The target is 7,8-dihydroneopterin aldolase.

Target sequence: MDGLDEIALTGLRVFGRHGVFDFEREQGQHFVIDVVLKLRTAEAARTDDVRDTVHYGEVADAIVAIVAGEPVNLIETLAERIAVAVLADRRLASVRVTVHKPSAPIEAEFSDVSVSIERASIERASIERAAIDFPRSTP

Starting nanobody, numbered sequentially along the chain: EVQLVESGGGLVQPGRSLTLSCAASGFRVIIHKMGWYRQAPGKQRELVAAIFGTRIKYADSVKGRFTISRDNAKNSIYLQMNSLRPEDTALYYCAARDILYSDKVYWGQGTQVTVSS

Predicted structure:
């Protein structure tokens, strides 16, 4: 709301094996991901150039890679990892990530369970995030 | 199983160009910190270039001459090396850091670049 615009990717359905129970790891289930990207879009609209905005195809690819990848126990963890990966784009001021788990193994009638988080990008920290810190390899 | 396989090294004359390639398997380059390092004889391994999302970093000694890029469809990164100098002679390594799952660092076997008359 601070003069920022939004790009939303809504309802990205991905099969994954996240959960604490063995049957969740073995059988899997569909997760649904929403992201709202906060950024300024005016320059991209002026230039009509995809290089001046967030590439939402790459955002989708990153989300799919995470959700279809290595299982985690909690959808909170999944949401956090999605936020970290998406904020690698320096144009974003923040991201809101919602992870839906509609088939969660709960002994009640419900339509959905979800976690929603919001994470901001700090421009001064972007240089450190781009750096790769590797241990020295000694033969 | 995670693998990084470098290719494209060789012997070239000063002022010429080479393109290095690194094909990754066992993980997706789009969600990891990826980079090129090099190690000259008797020296420590040093960062040449890194890419994470849209963020790119170069060593000062290669800025303006080298370009890192990523091809998500081929799950690969590249290093375009222009205006090569004898001091660029080194074993070049592809590297990845998994900051999301294991916090492990993975290294390729390296590809030799030799710049000589």
């Amino acid at each position: 709301m601070d003069g920022l615009d939004e790009i939303a990717l809504t309802g990205l359905r991905v099969f994954g094996r996240h959960g604490v129970f063995d049957f969740e790891r073995e059988q899997g289930q569909h997760f649904v991901i929403d992201v709202v990207l906060k950024l300024r879009t005016a320059e991209a609209a002026r230039t009509d150039d995809v290089r001046d905005t967030v590439h939402y195809g790459e955002v989708a690819d990153a989300i799919v890679a995470i959700v279809a990848g290595e299982p985690v126990n909690l959808i909170e963890t999944l949401a956090e990892r999605i936020a970290v990966a998406v904020l690698a784009d320096r144009r974003l001021a923040s991201v809101r990530v919602t992870v839906h788990k509609p088939s969660a193994p709960i002994e009640a009638e419900f339509s959905d369970v979800s976690v929603s988080i919001e994470r901001a990008s700090i421009e001064r920290a972007s240089i450190e995030r781009a750096a790769i810190d590797f241990p020295r390899s000694t033969p | 199983e995670v693998q990084l396989v470098e290719s494209g090294g060789g012997l070239v004359q000063p002022g010429r160009s080479l393109t290095l390639s690194c094909a990754a398997s066992g993980f997706r380059v789009i969600i990891h910190k990826m980079g090129w390092y090099r190690q000259a004889p008797g020296k420590q391994r040093e960062l040449v270039a890194a890419i994470f999302g849209t963020r790119i970093k170069y060593a000062d000694s290669v800025k303006g001459r080298f370009t890192i890029s990523r091809d998500n469809a081929k799950n690969s990164i590249y290093l375009q090396m222009n205006s090569l100098r004898p001091e660029d002679t080194a074993l070049y390594y592809c590297a990845a850091r998994d900051i999301l799952y294991s916090d492990k660092v993975y290294w390729g076997q390296g590809t030799q670049v030799t710049v000589s008359s």

All structures and binding effects here are computed, and none has been tested experimentally.

## Round 1: position 54

Problem: Does T to D at binder position 54, in CDR2, hurt binding?

Solution: Yes, predicted binding suffers. T54 rests against target D89 and hydrogen-bonds with target R90. The variant cannot be placed reliably, perhaps because the two aspartates repel each other.

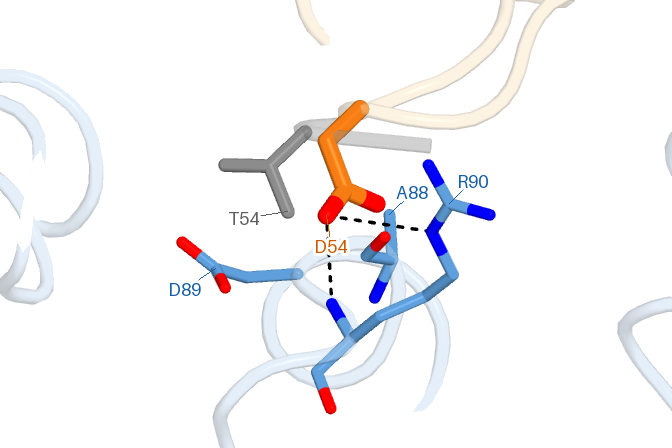
T to D at position 54 near target A88, D89 and R90, with the old side chain gray, the new one orange and target residues blue. In every panel, a dashed line is a polar contact in that particular model; the text goes by what most predictions agree on, which may be fewer bonds.

## Round 2: position 96

Problem: Would A to Y at position 96, in CDR3, be an upgrade?

Solution: No, a large predicted downgrade. A96 only grazes target F134, and tyrosine yields no dependable complex. There may be too little room for a ring.

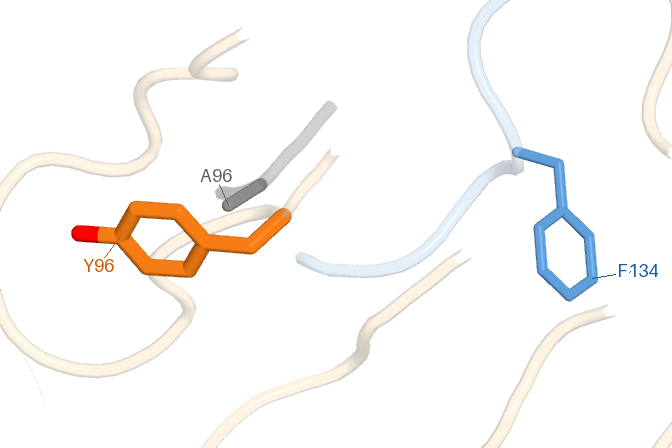
A to Y at position 96, with target F134.

## Round 3: positions 50 and 100

Problem: Is affinity likely to rise or fall with A to T at position 50 and L to N at position 100?

Solution: It is predicted to fall sharply. A50 in CDR2 meets target I132, while L100 in CDR3 lies against target I66 and V84. Polar replacements plausibly spoil these hydrophobic contacts, but the variant's placement is uncertain and neither mutation is isolated.

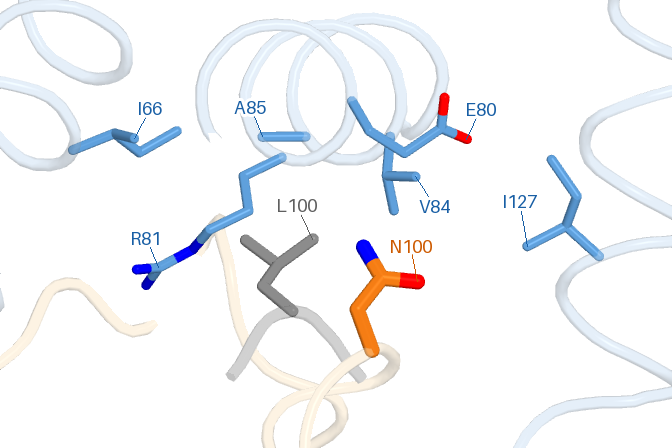
L to N at position 100, with target I66, R81 and V84.

## Round 4: position 31

Problem: Does I to F at position 31, in CDR1, impair binding?

Solution: Yes, modeled binding is badly impaired. I31 fits against A62, A65 and I66 on a target helix. Phenylalanine is also hydrophobic yet gives no trustworthy arrangement, suggesting that shape matters here.

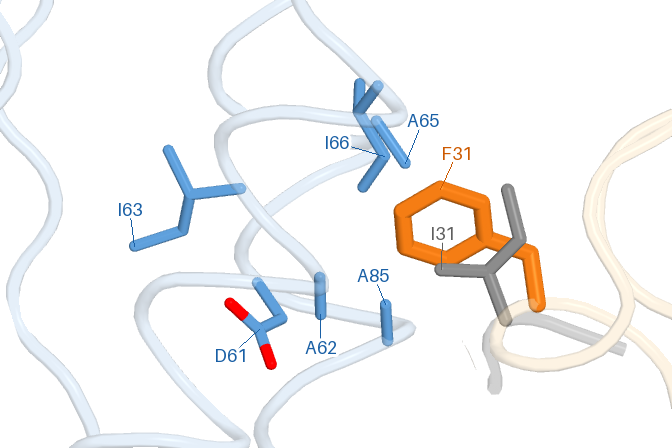
I to F at position 31, with target A62, A65 and I66.

## Round 5: position 33

Problem: Does the nanobody bind better with K to A at position 33, in CDR1?

Solution: Yes, it is predicted to bind better. K33 hydrogen-bonds to the target backbone at R129 and A131, whereas A33 contacts target F134. The binder shifts, bringing its F52 against target I127 and losing the salt bridge from its R70 to target E58. A nonpolar residue may suit this hydrophobic stretch better than a charge. This variant becomes the parent sequence.

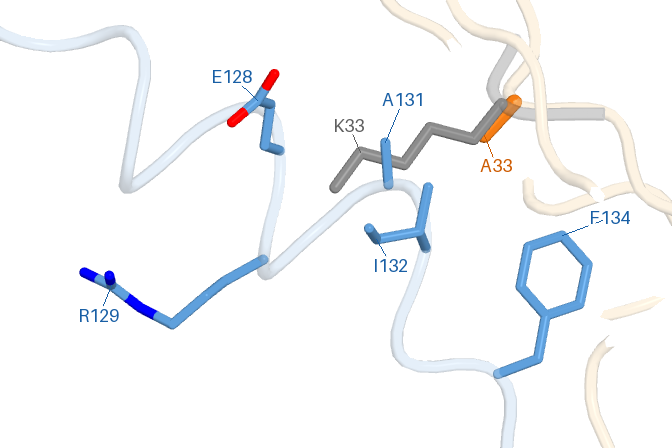
K to A at position 33, with target R129, A131 and F134.

## Round 6: positions 33 and 57

Problem: Do A to I at position 33 and K to R at position 57 together hurt binding?

Solution: No, the computed effect is essentially neutral. I33 touches target A131 and I132 in place of F134. In CDR2, R57 keeps the contact with target I132 and adds a salt bridge to target D133. Losses elsewhere, including binder F52 against target I127, may offset the gains. Neither mutation is kept.

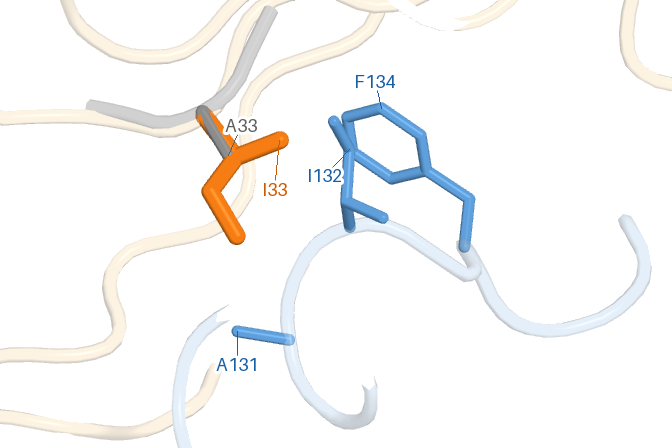
A to I at position 33, with target A131, I132 and F134.

## Round 7: position 54

Problem: With A33 in place, would T to D at position 54 be an upgrade?

Solution: No, it is again a predicted downgrade, with no reliable placement. In the parent sequence T54 still adjoins target D89, so charge repulsion remains a reasonable explanation.

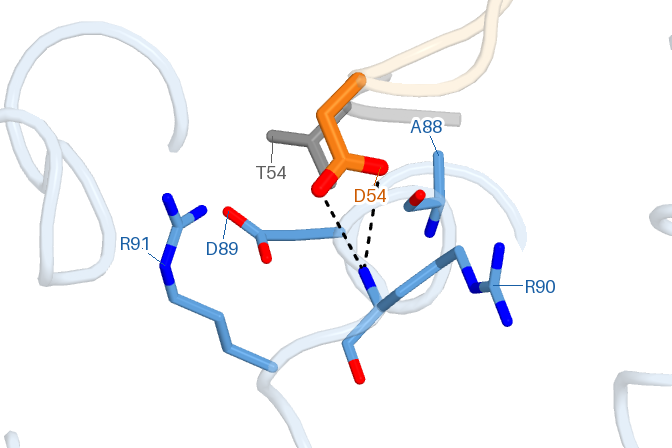
T to D at position 54, with target A88, D89, R90 and R91.

## Round 8: positions 55 and 56

Problem: Assess whether R to Y at position 55 with I to T at position 56, both in CDR2, gains or loses affinity.

Solution: It is expected to gain affinity. R55 puts a positive charge beside target R90. Y55 removes that pairing, still touches target A88 and R90, and reaches target E128 and R129. T56 brushes target I132, where I56 has no stable partner. The binder also moves, and its framework residues Y37 and R45 hydrogen-bond to the backbone of target P135 and T138, respectively. Both mutations enter the parent sequence, though this round cannot divide the credit.

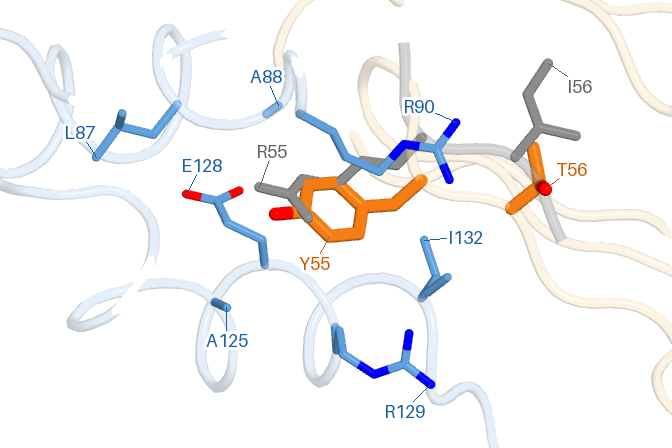
R to Y at position 55 and I to T at position 56, with target A88, R90, E128, R129 and I132.

## Round 9: positions 34 and 101

Problem: Do M to Q at position 34 and Y to R at position 101 impair binding?

Solution: Yes, predicted binding is severely impaired. Y101 in CDR3 lies against target E70 and R81, while R101 brings a like charge close to that arginine. Either residue at position 34, in CDR1, only skims target F134. Repulsion is plausible, but losing the methionine could also disturb the nanobody's core.

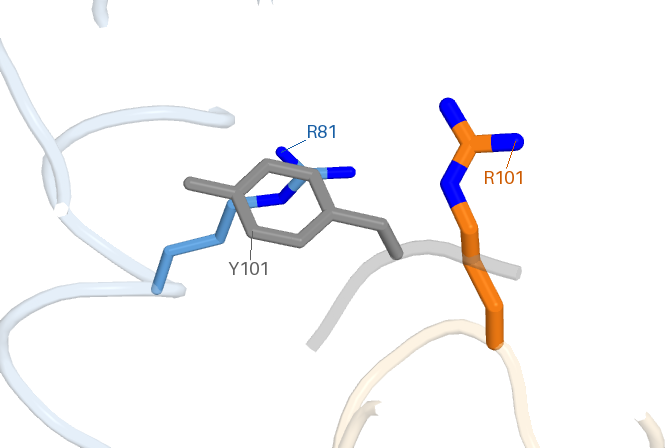
Y to R at position 101 near target R81, with the old binder overlaid on the new pose.

## Round 10: positions 56 and 101

Problem: Is binding better with T to Y at position 56 and Y to D at position 101?

Solution: No, it is predicted to be much worse. Neither new residue holds a lasting contact, so the Y101 contacts with target E70 and R81 disappear. Binder R45 and L47 also lose backbone hydrogen bonds to the target. A new salt bridge from binder D98 to target R81 apparently cannot compensate.

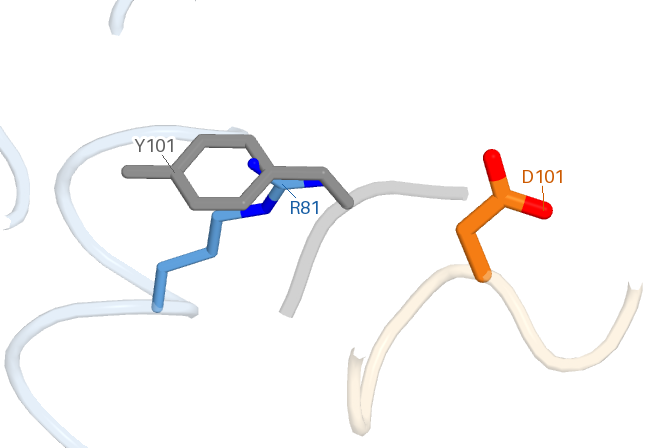
Y to D at position 101 near target R81, with the old binder overlaid on the new pose.

## Round 11: position 31

Problem: Does I to Y at position 31 hurt binding?

Solution: Yes, computed binding suffers greatly, and no convincing complex emerges. As with phenylalanine, the ring is probably too bulky for the spot that isoleucine fills against target A62, A65 and I66.

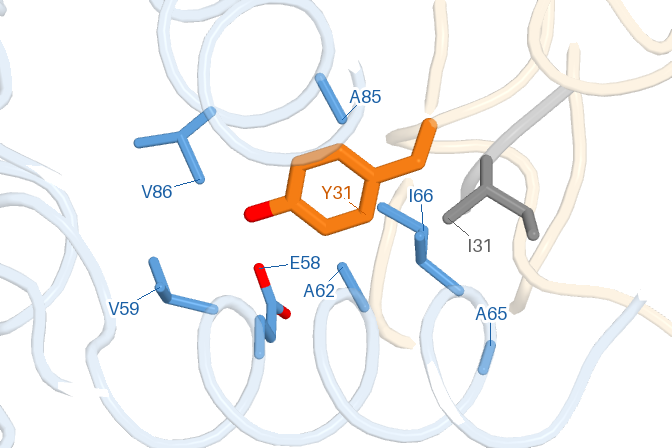
I to Y at position 31, with target A62, A65 and I66.

## Round 12: positions 53 and 54

Problem: Suppose CDR2 takes G to Y at position 53 and T to Q at position 54. Is that an upgrade?

Solution: No, a steep predicted downgrade. G53 lightly touches target A88, and T54 hydrogen-bonds with target A88 and R90. Larger residues may prevent this close approach, but the variant's geometry is uncertain and either mutation could be responsible.

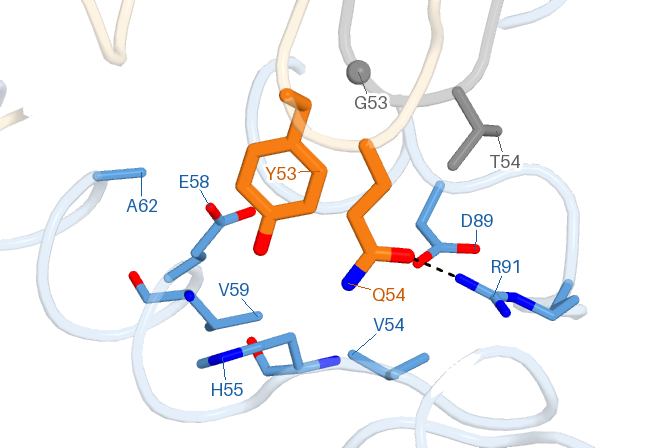
G to Y at position 53 and T to Q at position 54, with target H55, E58, D89 and R91.

## Round 13: position 32

Problem: Is H to Y at position 32, in CDR1, likely to gain or lose affinity?

Solution: A gain is predicted. Neither residue consistently touches the target, and binder Y37 loses its packing against target P135, so the contacts do not explain the result. Y32 joins the parent sequence.

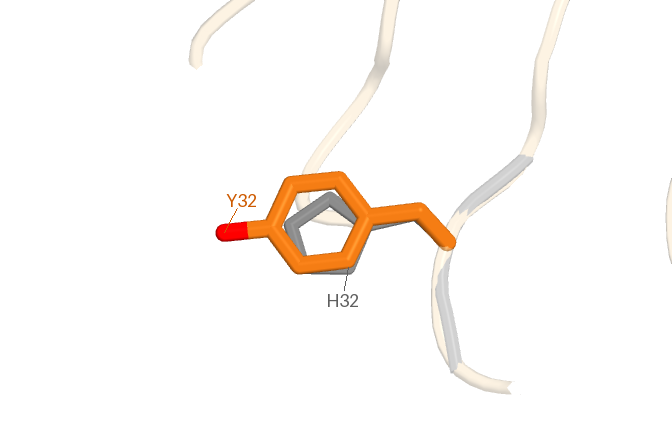
H to Y at position 32, with no target residue near enough to draw.

## Round 14: position 97

Problem: Does R to K at position 97, in CDR3, impair binding?

Solution: Yes, modeled binding is strongly impaired. Both residues contact target F134, but arginine hydrogen-bonds to the target backbone at A130 and A131, and lysine at A130 and D133. Binder F52 and Y55 also lose target V84 and A88, respectively. Arginine's broad hydrogen-bonding group seems to matter beyond its charge.

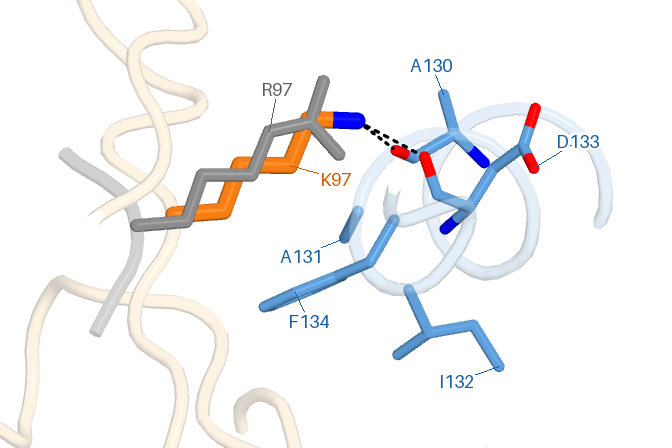
R to K at position 97, with target A130, A131, D133 and F134.

## Round 15: position 55

Problem: Does the nanobody bind better with Y to R at position 55?

Solution: No, predicted binding is far worse. R55 gives up target A88 and R90 and sits near the like charge of target R129. The binder shifts, and its I30 and I31 leave target A62. Because T56 stays, this reversal shows that Y55 itself matters in the parent sequence.

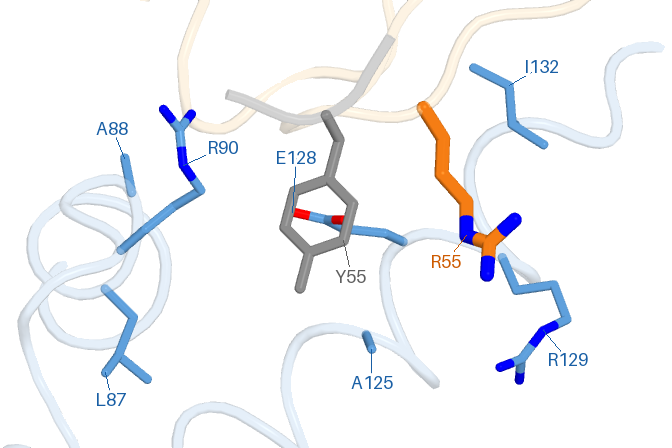
Y to R at position 55, with target A88, R90, E128 and R129.

## Round 16: position 51

Problem: Does I to L at position 51, in CDR2, hurt binding?

Solution: Yes, binding is expected to suffer. Both residues make only glancing contact with target I132, but neighboring binder residues F52 and Y55 lose target V84 and R129, respectively. The altered branching may reposition the loop.

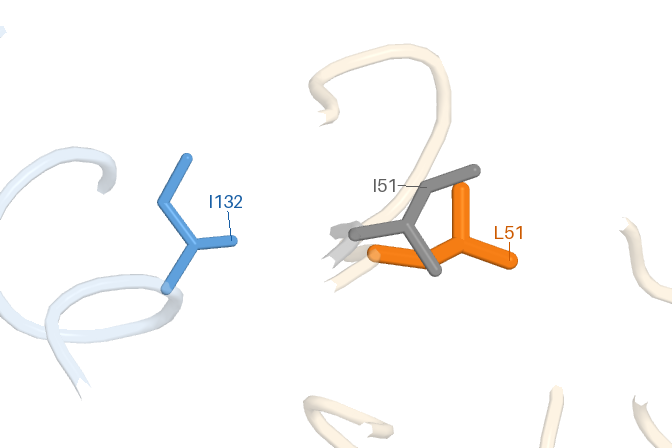
I to L at position 51, with target I132.

## The resulting design

The best design comes from round 13: EVQLVESGGGLVQPGRSLTLSCAASGFRVIIYAMGWYRQAPGKQRELVAAIFGTYTKYADSVKGRFTISRDNAKNSIYLQMNSLRPEDTALYYCAARDILYSDKVYWGQGTQVTVSS

It carries H to Y at position 32, K to A at position 33, R to Y at position 55 and I to T at position 56. Its predicted binding is far better than the starting nanobody's, with moderate confidence in the modeled interface.

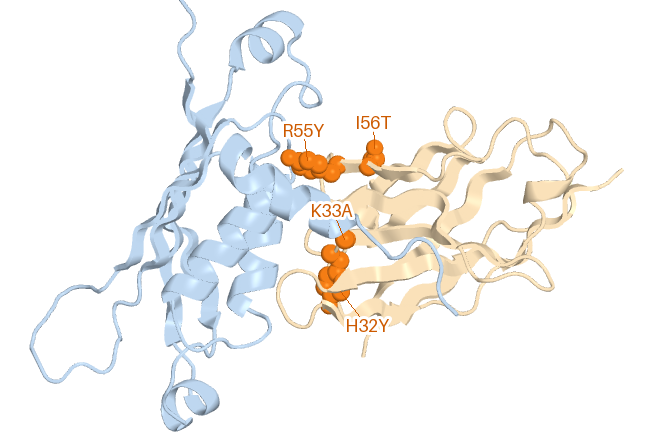
The final complex, with the target pale blue, the binder pale orange and side chains that differ from the start as orange spheres.

Against the target's helices, the predictions favor aliphatic side chains at binder I31 and L100 and an aromatic one at Y101, although the last two are varied only in paired mutations. Around target A88 to R90, they favor a compact G53 and T54 in the binder, flanked by the rings of F52 and Y55. Along target A130 to F134, they favor a nonpolar residue at binder position 33 and arginine at 97, while framework Y37, R45 and L47 hydrogen-bond to the target loop beyond.

On the binder, the predictions argue against aromatic bulk at 31 or 96, aspartate at 54, arginine at 55 and, more tentatively, either charge at 101. Even the conservative choices of leucine at 51 and lysine at 97 are disfavored.